A glutamine one place from the end of the chain is the landmark of this site. It sits at the tip of a target strand, near a patch of leucines, isoleucines and valines. The target is a beta-xylosidase C-terminal concanavalin A-like domain-containing protein from Acidobacteriota, and the binder is a 63-residue minibinder.

Target sequence: MYQIPMISLQNQNLQNGFLSFKATDSGESVVALRTVSGNYTASTFIKSVSNETVGLSAYSWRGWATGINFDGQKVSVFRRENNKQEIAASADVSASDIYLQMTAKDGEFYQFAYSLDGKNWINLGKPIAAGYIEGARVALTHSGTGKSAKFDWLKIVQN

Starting binder: SKYYMRVIYKDKDGVQTINDFEEKPMEILIKPDGKQLVMRIKVGDKKYIIPAKDVIDVELYKN

A model of the two together, with the target as the first chain:
């Protein structure tokens, strides 16, 4: 039986009941959760985003992911294959707080959405075909020099 | 039963295993609690609360 740490912490702080990230020198910081199901809805609530990019993604390695990112001014759905990132959809959203959502189907298709109130969800783009991402984990990510973002929670519900 | 869970975690007594099943989808909530992340798992009417650092493995699957 393999015993693998489920949550890998790098460049993170736990303060005042929130998960926050230190400034990221290069690339991105990742907190990830392994799941064996390809059918789930993951969501997170992130507060106080400033001068940084936060995200929720299906994440294998730094070069292999699909997800939804928010930088305080724009929400973007990306796919990343072999370290090449393409933006599949985006929307101008000026806010400090945001809810992000990723719905996985059959381990192959990922629908992303965001919400400003946690009740009304707006799908961003079409489902992403990302079966090429083997061993994908549900990940919270951070990049940039800002360190004010606070992740309040991460929820995963099986479908 | 459609949904199954296995969680392997450690506590003061060693490595522990939870096996459970339910007809409804299971739910995991990871949330800061004081100075640590806590994993809360809801299985029907049951609730498991484990410090995230102590969780070794979680398998959630569907028959």
């Amino acid at each position: 039986m393999y015993q693998i740490p489920m949550i890998s912490l790098q460049n993170q702080n736990l303060q005042n009941g929130f998960l926050s990230f230190k400034a990221t020198d290069s690339g991105e910081s990742v907190v990830a959760l392994r799941t064996v199901s390809g059918n789930y809805t993951a969501s997170t609530f992130i507060k106080s985003v400033s001068n940084e990019t936060v995200g929720l993604s299906a994440y294998s390695w730094r070069g292999w992911a699909t997800g939804i990112n928010f930088d305080g001014q724009k929400v973007s759905v990306f796919r990343r294959e072999n370290n090449k990132q393409e933006i599949a959809a985006s929307a101008d959203v000026s806010a400090s707080d945001i809810y992000l959502q990723m719905t996985a189907k059959d381990g192959e298709f990922y629908q992303f959405a965001y919400s400003l109130d946690g009740k009304n969800w707006i799908n961003l783009g079409k489902p992403i075909a990302a079966g090429y991402i083997e061993g994908a984990r549900v990940a919270l990510t951070h990049s940039g020099t800002g360190k004010s973002a606070k992740f309040d929670w991460l929820k995963i519900v099986q479908n | 039963s459609k949904y199954y869970m296995r969680v392997i975690y450690k506590d003061k007594d060693g490595v522990q295993t939870i096996n459970d099943f339910e007809e409804k989808p299971m739910e995991i909530l990871i949330k800061p609690d004081g100075k640590q992340l806590v994993m809360r798992i809801k299985v029907g009417d049951k609730k498991y609360i484990i410090p995230a650092k102590d969780v070794i493995d979680v398998e959630l699957y569907k028959n």

At the start, the binder's third strand lies alongside that target strand, with backbone hydrogen bonds to target Leu154 and Ile156. Binder residues Tyr3, Pro25, Met26 and Leu60 gather around the glutamine, Gln158.

Every structure and binding change here is computed, and none was measured at the bench. Each step makes one or more binder mutations in the working design, meaning the best one so far, and is judged against it.

## Step 1: I28G

What is the predicted effect of I28G on binding?

Result: Decline. Binder Ile28, in the third strand, shares a backbone hydrogen bond with target Ile156. Glycine could still make that bond, yet the variant cannot be placed reliably on the target. Its flexibility probably loosens the strand, so Ile28 stays.

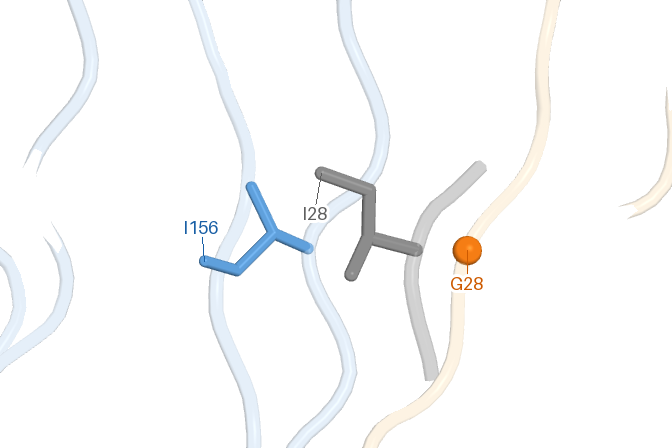
I28G laid onto the earlier pose beside target Ile156, with the old side chain gray, the new one orange and target residues blue. In every panel, a dashed line is a polar contact in that particular model; the text counts only contacts that most of the models share.

## Step 2: Q36E/E59K/L60M

Going by the prediction, can I order Q36E/E59K/L60M without fear of losing binding?

Result: Yes, binding should improve. In the fourth strand, binder Glu36 only grazes target Leu14, as the glutamine did. In the sixth, Lys59 gives up the glutamate's contact with target Val36, while Met60 takes over leucine's place against target Gln158. These contacts don't explain the gain, and no single mutation can claim it. All three join the working design.

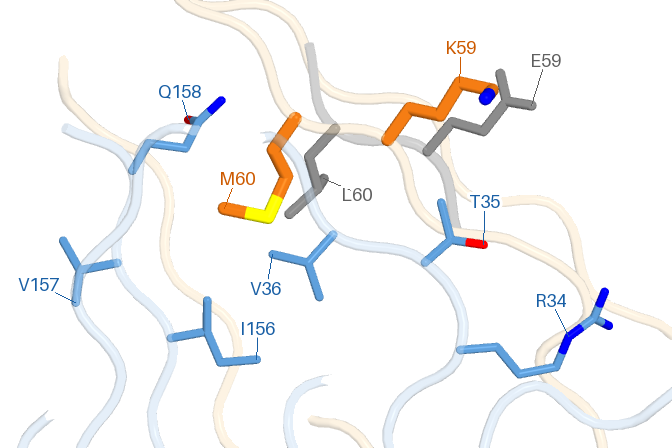
L60M and E59K near target Arg34, Val36 and Gln158.

## Step 3: Y4V

Would Y4V make the modelled complex more or less stable?

Result: Less stable. Binder Tyr4, in the first strand, has no lasting contact with the target, yet valine leaves the binding arrangement uncertain. The ring may support the binder's own fold, and it stays.

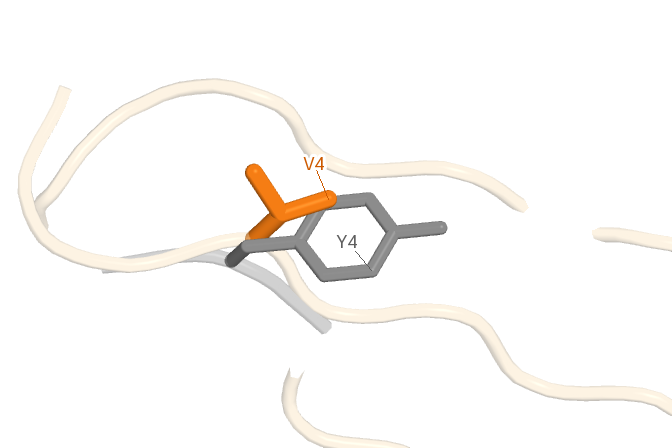
Y4V laid onto the earlier pose, with no target residue near enough to draw.

## Step 4: A52G

What verdict describes the expected effect of A52G on binding?

Result: Decline. Binder Ala52 sits in a loop and just brushes target Ile7. With glycine, no dependable complex emerges. So light a contact hardly explains that, and a floppier loop may be the cause. Alanine stays.

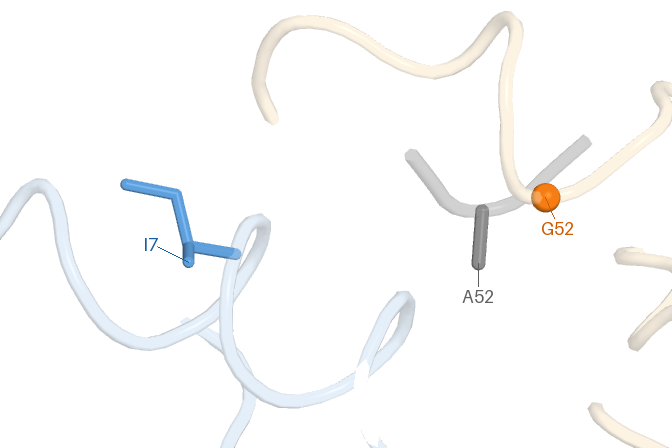
A52G beside target Ile7.

## Step 5: V58I

Is V58I safe to order, as far as predicted binding goes?

Result: Yes, binding should improve. Binder Val58, in the sixth strand, rests against target Met6. Isoleucine keeps that contact and also reaches target Val36, which binder Met26 now meets too. The extra carbon plausibly fills a hydrophobic gap, enough to outweigh binder Lys59 coming close to the likewise positive target Arg34. V58I is carried forward.

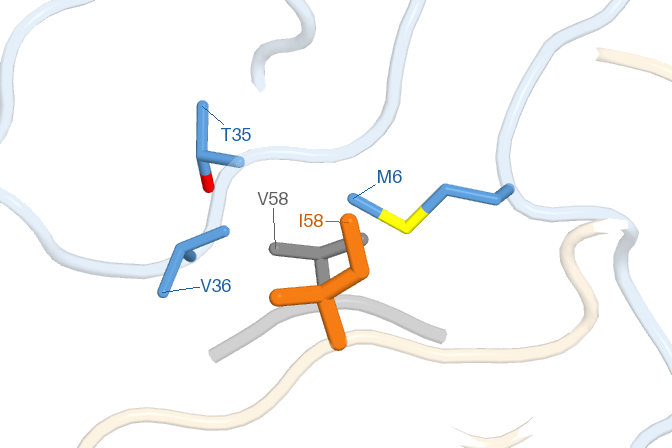
V58I among target Met6, Thr35 and Val36.

## Step 6: P25Y/P32M/L37F

With P25Y/P32M/L37F, is the complex predicted to gain or lose stability?

Result: Much less stable. Binder Pro25, in a loop, touches target Gln158 and Asn159. Pro32 ends the third strand against target Leu14, Gly17, Phe18 and Leu19, and Leu37 in the fourth strand meets target Leu9 and Leu14. The variant finds no convincing fit. Larger side chains may crowd these spots, though the blame can't be divided. None is kept.

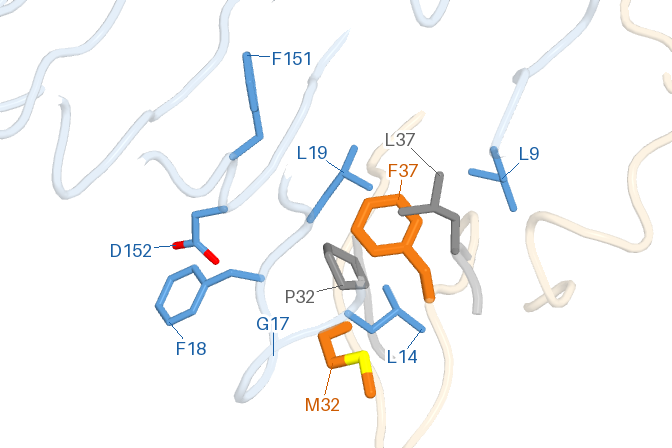
P32M and L37F near target Leu9, Leu14, Phe18 and Leu19.

## Step 7: I30K

How does I30K affect computed binding?

Result: Decline, and a steep one. Binder Ile30, midway along the third strand, nestles among target Ile7, Leu33 and Leu154 and hydrogen bonds to the Leu154 backbone. With lysine, the binder's position becomes unclear. Burying a charge among these oily side chains is probably too costly, and Ile30 stays.

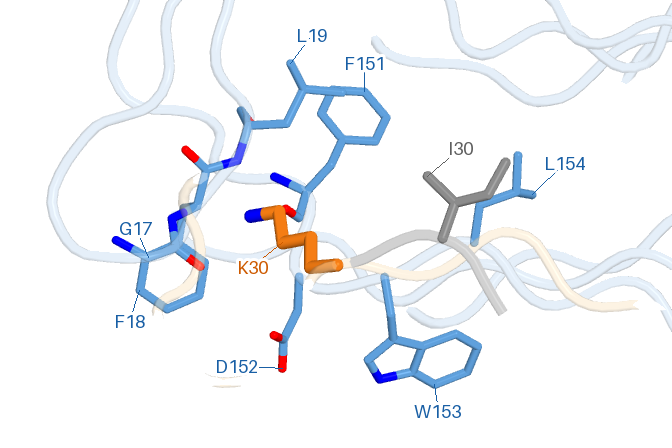
I30K laid onto the earlier pose near target Phe18, Trp153 and Leu154.

## Step 8: M26F

Can I order M26F and expect binding to hold up?

Result: No, binding is predicted to drop sharply. Binder Met26, in the loop before the third strand, touches target Val36 and Gln158 and shares a backbone hydrogen bond with the latter. Phenylalanine yields no trustworthy complex, perhaps because its broad ring cannot fit there. It is discarded.

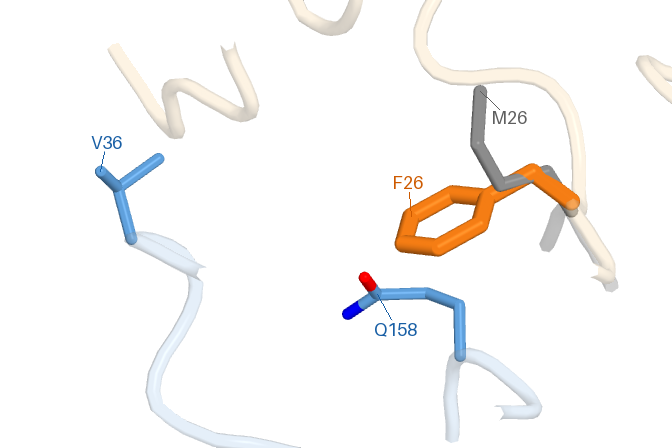
M26F beside target Val36 and Gln158.

## Step 9: M60E

If M60E went in, would the modelled complex be more or less stable?

Result: Much less stable. Binder Met60 leans on target Gln158, and with glutamate the binder no longer docks convincingly. A charged group is probably a poor substitute for the nonpolar surface that both leucine and methionine offer here. Met60 stays.

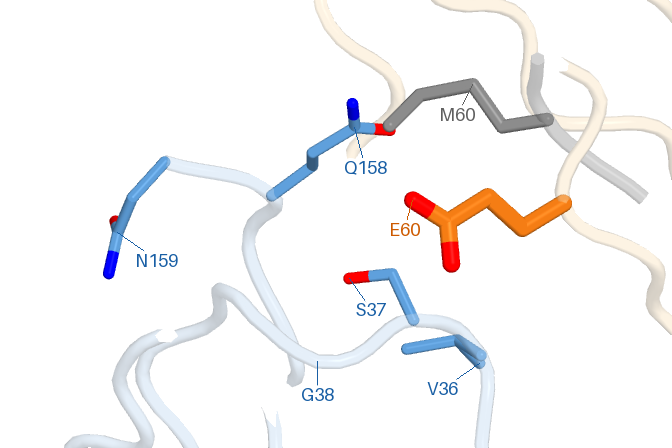
M60E near target Val36, Ser37 and Gln158.

## Step 10: A52R

Which verdict sums up the binding prediction for A52R?

Result: Decline, by a wide margin. Binder Ala52 now sits against target Ile7, and arginine leaves the complex poorly defined. Together with the glycine result, this suggests that the loop suits a small nonpolar side chain. Alanine stays again.

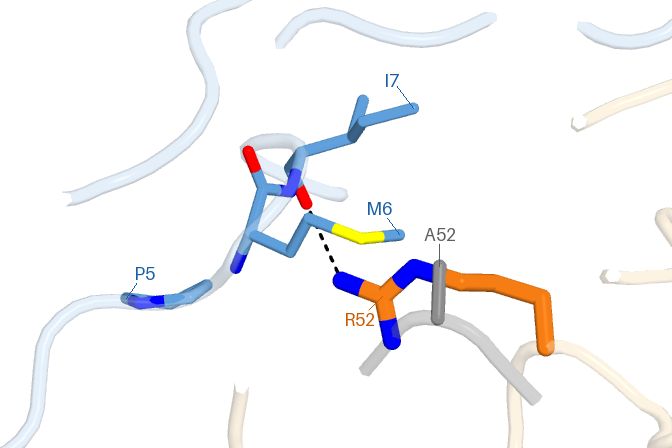
A52R near target Pro5, Met6 and Ile7.

## Step 11: M60A

Does the prediction let me order A52's neighbor-strand variant M60A without worry?

Result: No, binding likely drops a long way. Alanine cuts back the sixth-strand side chain that meets target Gln158, and no reliable arrangement is found. Since alanine is uncharged, the position seems to need length as well as nonpolar character. Met60 remains.

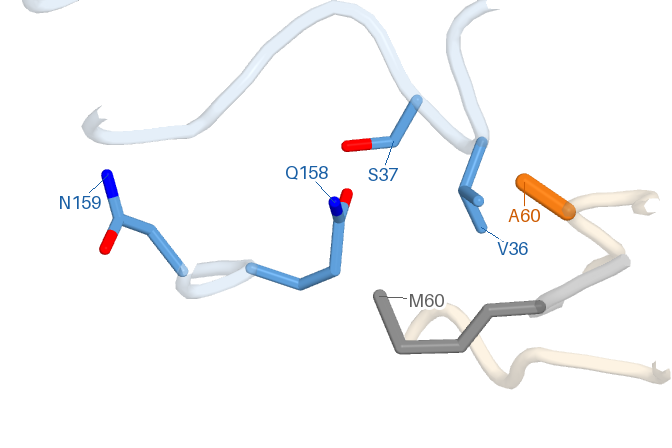
M60A laid onto the earlier pose near target Val36, Ser37 and Gln158.

## Step 12: M26P

Is the complex expected to be more or less stable with M26P?

Result: Much more stable. Binder Pro26 keeps methionine's backbone hydrogen bond and contact with target Gln158 but lets go of target Val36. Binder Tyr3 comes against Gln158, while Pro25 leaves it and Ala52 leaves target Ile7.

That exchange hardly explains so large a gain. Proline may hold the loop in a shape ready for strand pairing, without phenylalanine's bulk, and its carbonyl can still accept a hydrogen bond. M26P joins the working design.

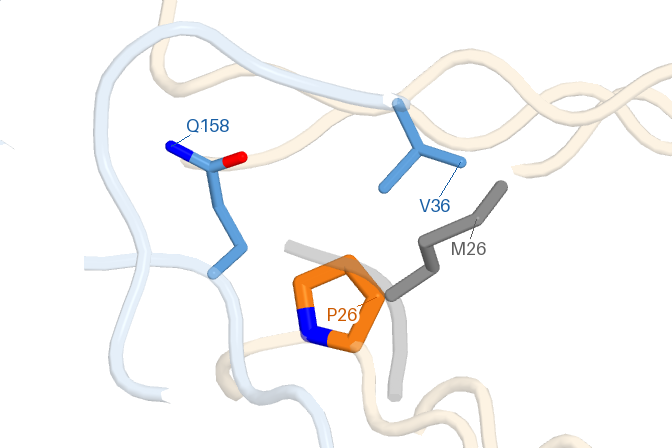
M26P beside target Val36 and Gln158.

## Step 13: K31I/V55L/Y61R

What is K31I/V55L/Y61R predicted to do to binding?

Result: Decline, and a large one. In the third strand, binder Lys31 forms a salt bridge with target Asp152, whereas isoleucine lies against target Trp153. Leu55 keeps valine's loop contact with target Met6, and Arg61 skims target Gln158 as tyrosine did. The lost charge pair is the natural suspect, but it isn't tested alone. All three are dropped.

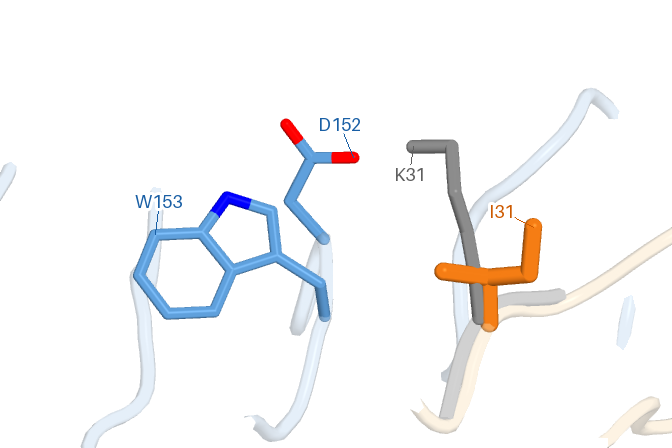
K31I beside target Asp152 and Trp153.

## Step 14: I28M

Can I order I28M with no expected cost to binding?

Result: No, binding likely falls sharply. By now binder Ile28 also touches target Val36. Methionine keeps the backbone hydrogen bond to target Ile156 but shifts its side-chain contact to that residue, and binder Glu27 loses touch with target Lys155. Like glycine, methionine lacks the branching near the backbone that probably steadies this strand. Ile28 stays.

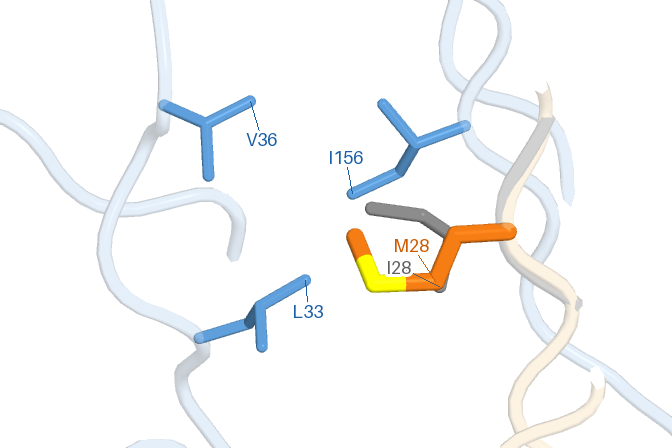
I28M among target Leu33, Val36 and Ile156.

## Step 15: M60P

Would M60P leave the computed complex more or less stable?

Result: Much less stable. In the working design, binder Met60 touches target Val36, Ser37 and Gln158, and its backbone hydrogen bonds to Val36 and Ser37. Proline retains only the contact with Val36, and binder Pro25 replaces Tyr3 against Gln158. Proline is short and has no backbone NH to donate, which probably accounts for the losses. It is not kept.

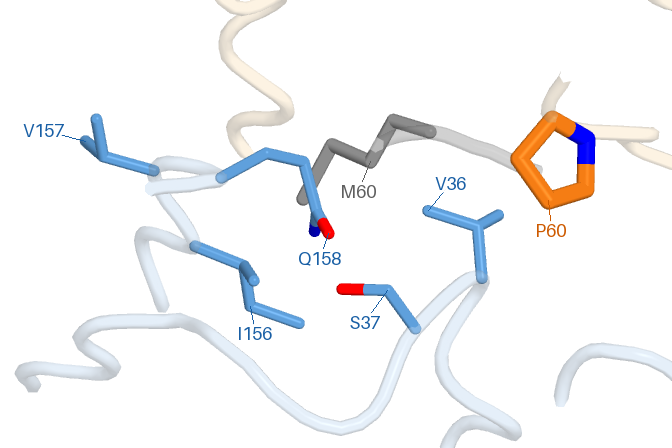
M60P near target Val36, Ser37 and Gln158.

## Step 16: M39L/I58V/M60A

What is the binding forecast for M39L/I58V/M60A?

Result: Decline, a severe one. Binder Met39, in the fourth strand, meets target Ile7, while Ile58 and Met60 flank target Val36. The variant has no well-defined place on the target. I58V undoes an earlier gain and M60A has already fared badly alone, so little can be said about M39L. The working design is unchanged.

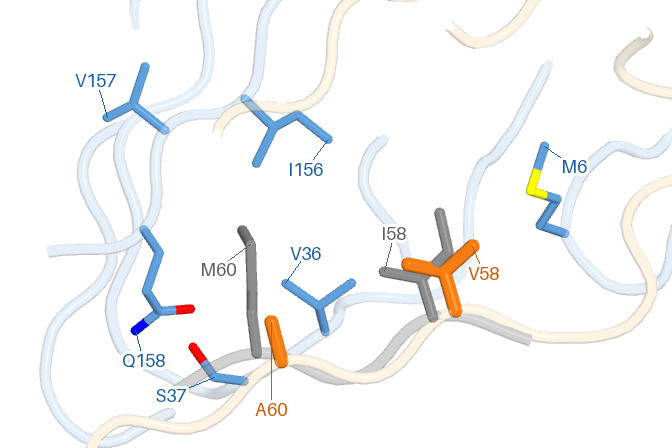
M60A and I58V near target Met6, Val36 and Gln158.

## Step 17: Y61F

Judging by the prediction, can I order Y61F without losing binding?

Result: Yes, binding should hold about steady. Binder Tyr61, in the sixth strand, only grazes target Gln158, and phenylalanine does the same. The hydroxyl appears to add little. With no clear gain, tyrosine stays.

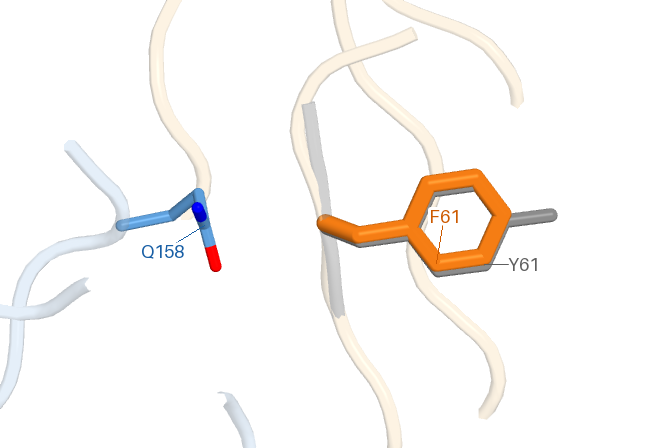
Y61F beside target Gln158.

## What this target wants

The best design comes from step 12 and carries M26P/Q36E/V58I/E59K/L60M. It is predicted to bind far better than the start, with a confidently modelled interface.

Final binder: SKYYMRVIYKDKDGVQTINDFEEKPPEILIKPDGKELVMRIKVGDKKYIIPAKDVIDIKMYKN

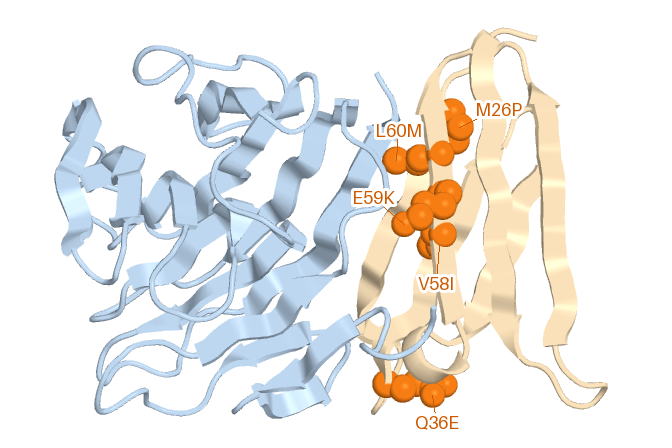
The final complex, with the target pale blue, the binder pale orange and the side chains that differ from the start as orange spheres.

The predictions favor a firm binder strand paired with the target from Leu154 to Gln158. Proline suits binder position 26 at its entrance, branched isoleucine suits 28, and a hydrophobic side chain at 30 fills the space among target Ile7, Leu33 and Leu154. Binder Lys31, paired with target Asp152, and Pro32 and Leu37, by target Leu14, look worth keeping, though each was changed only in combination.

Around target Val36, the predictions favor isoleucine at binder position 58 and a long nonpolar side chain at 60, with a backbone free to hydrogen bond. Alanine is preferred at 52 and tyrosine at 4, while 61 accepts tyrosine or phenylalanine.

The changes to avoid, on these predictions, are charges at binder positions 30, 52 or 60, glycine at 28 or 52, methionine at 28, phenylalanine at 26, and alanine or proline at 60.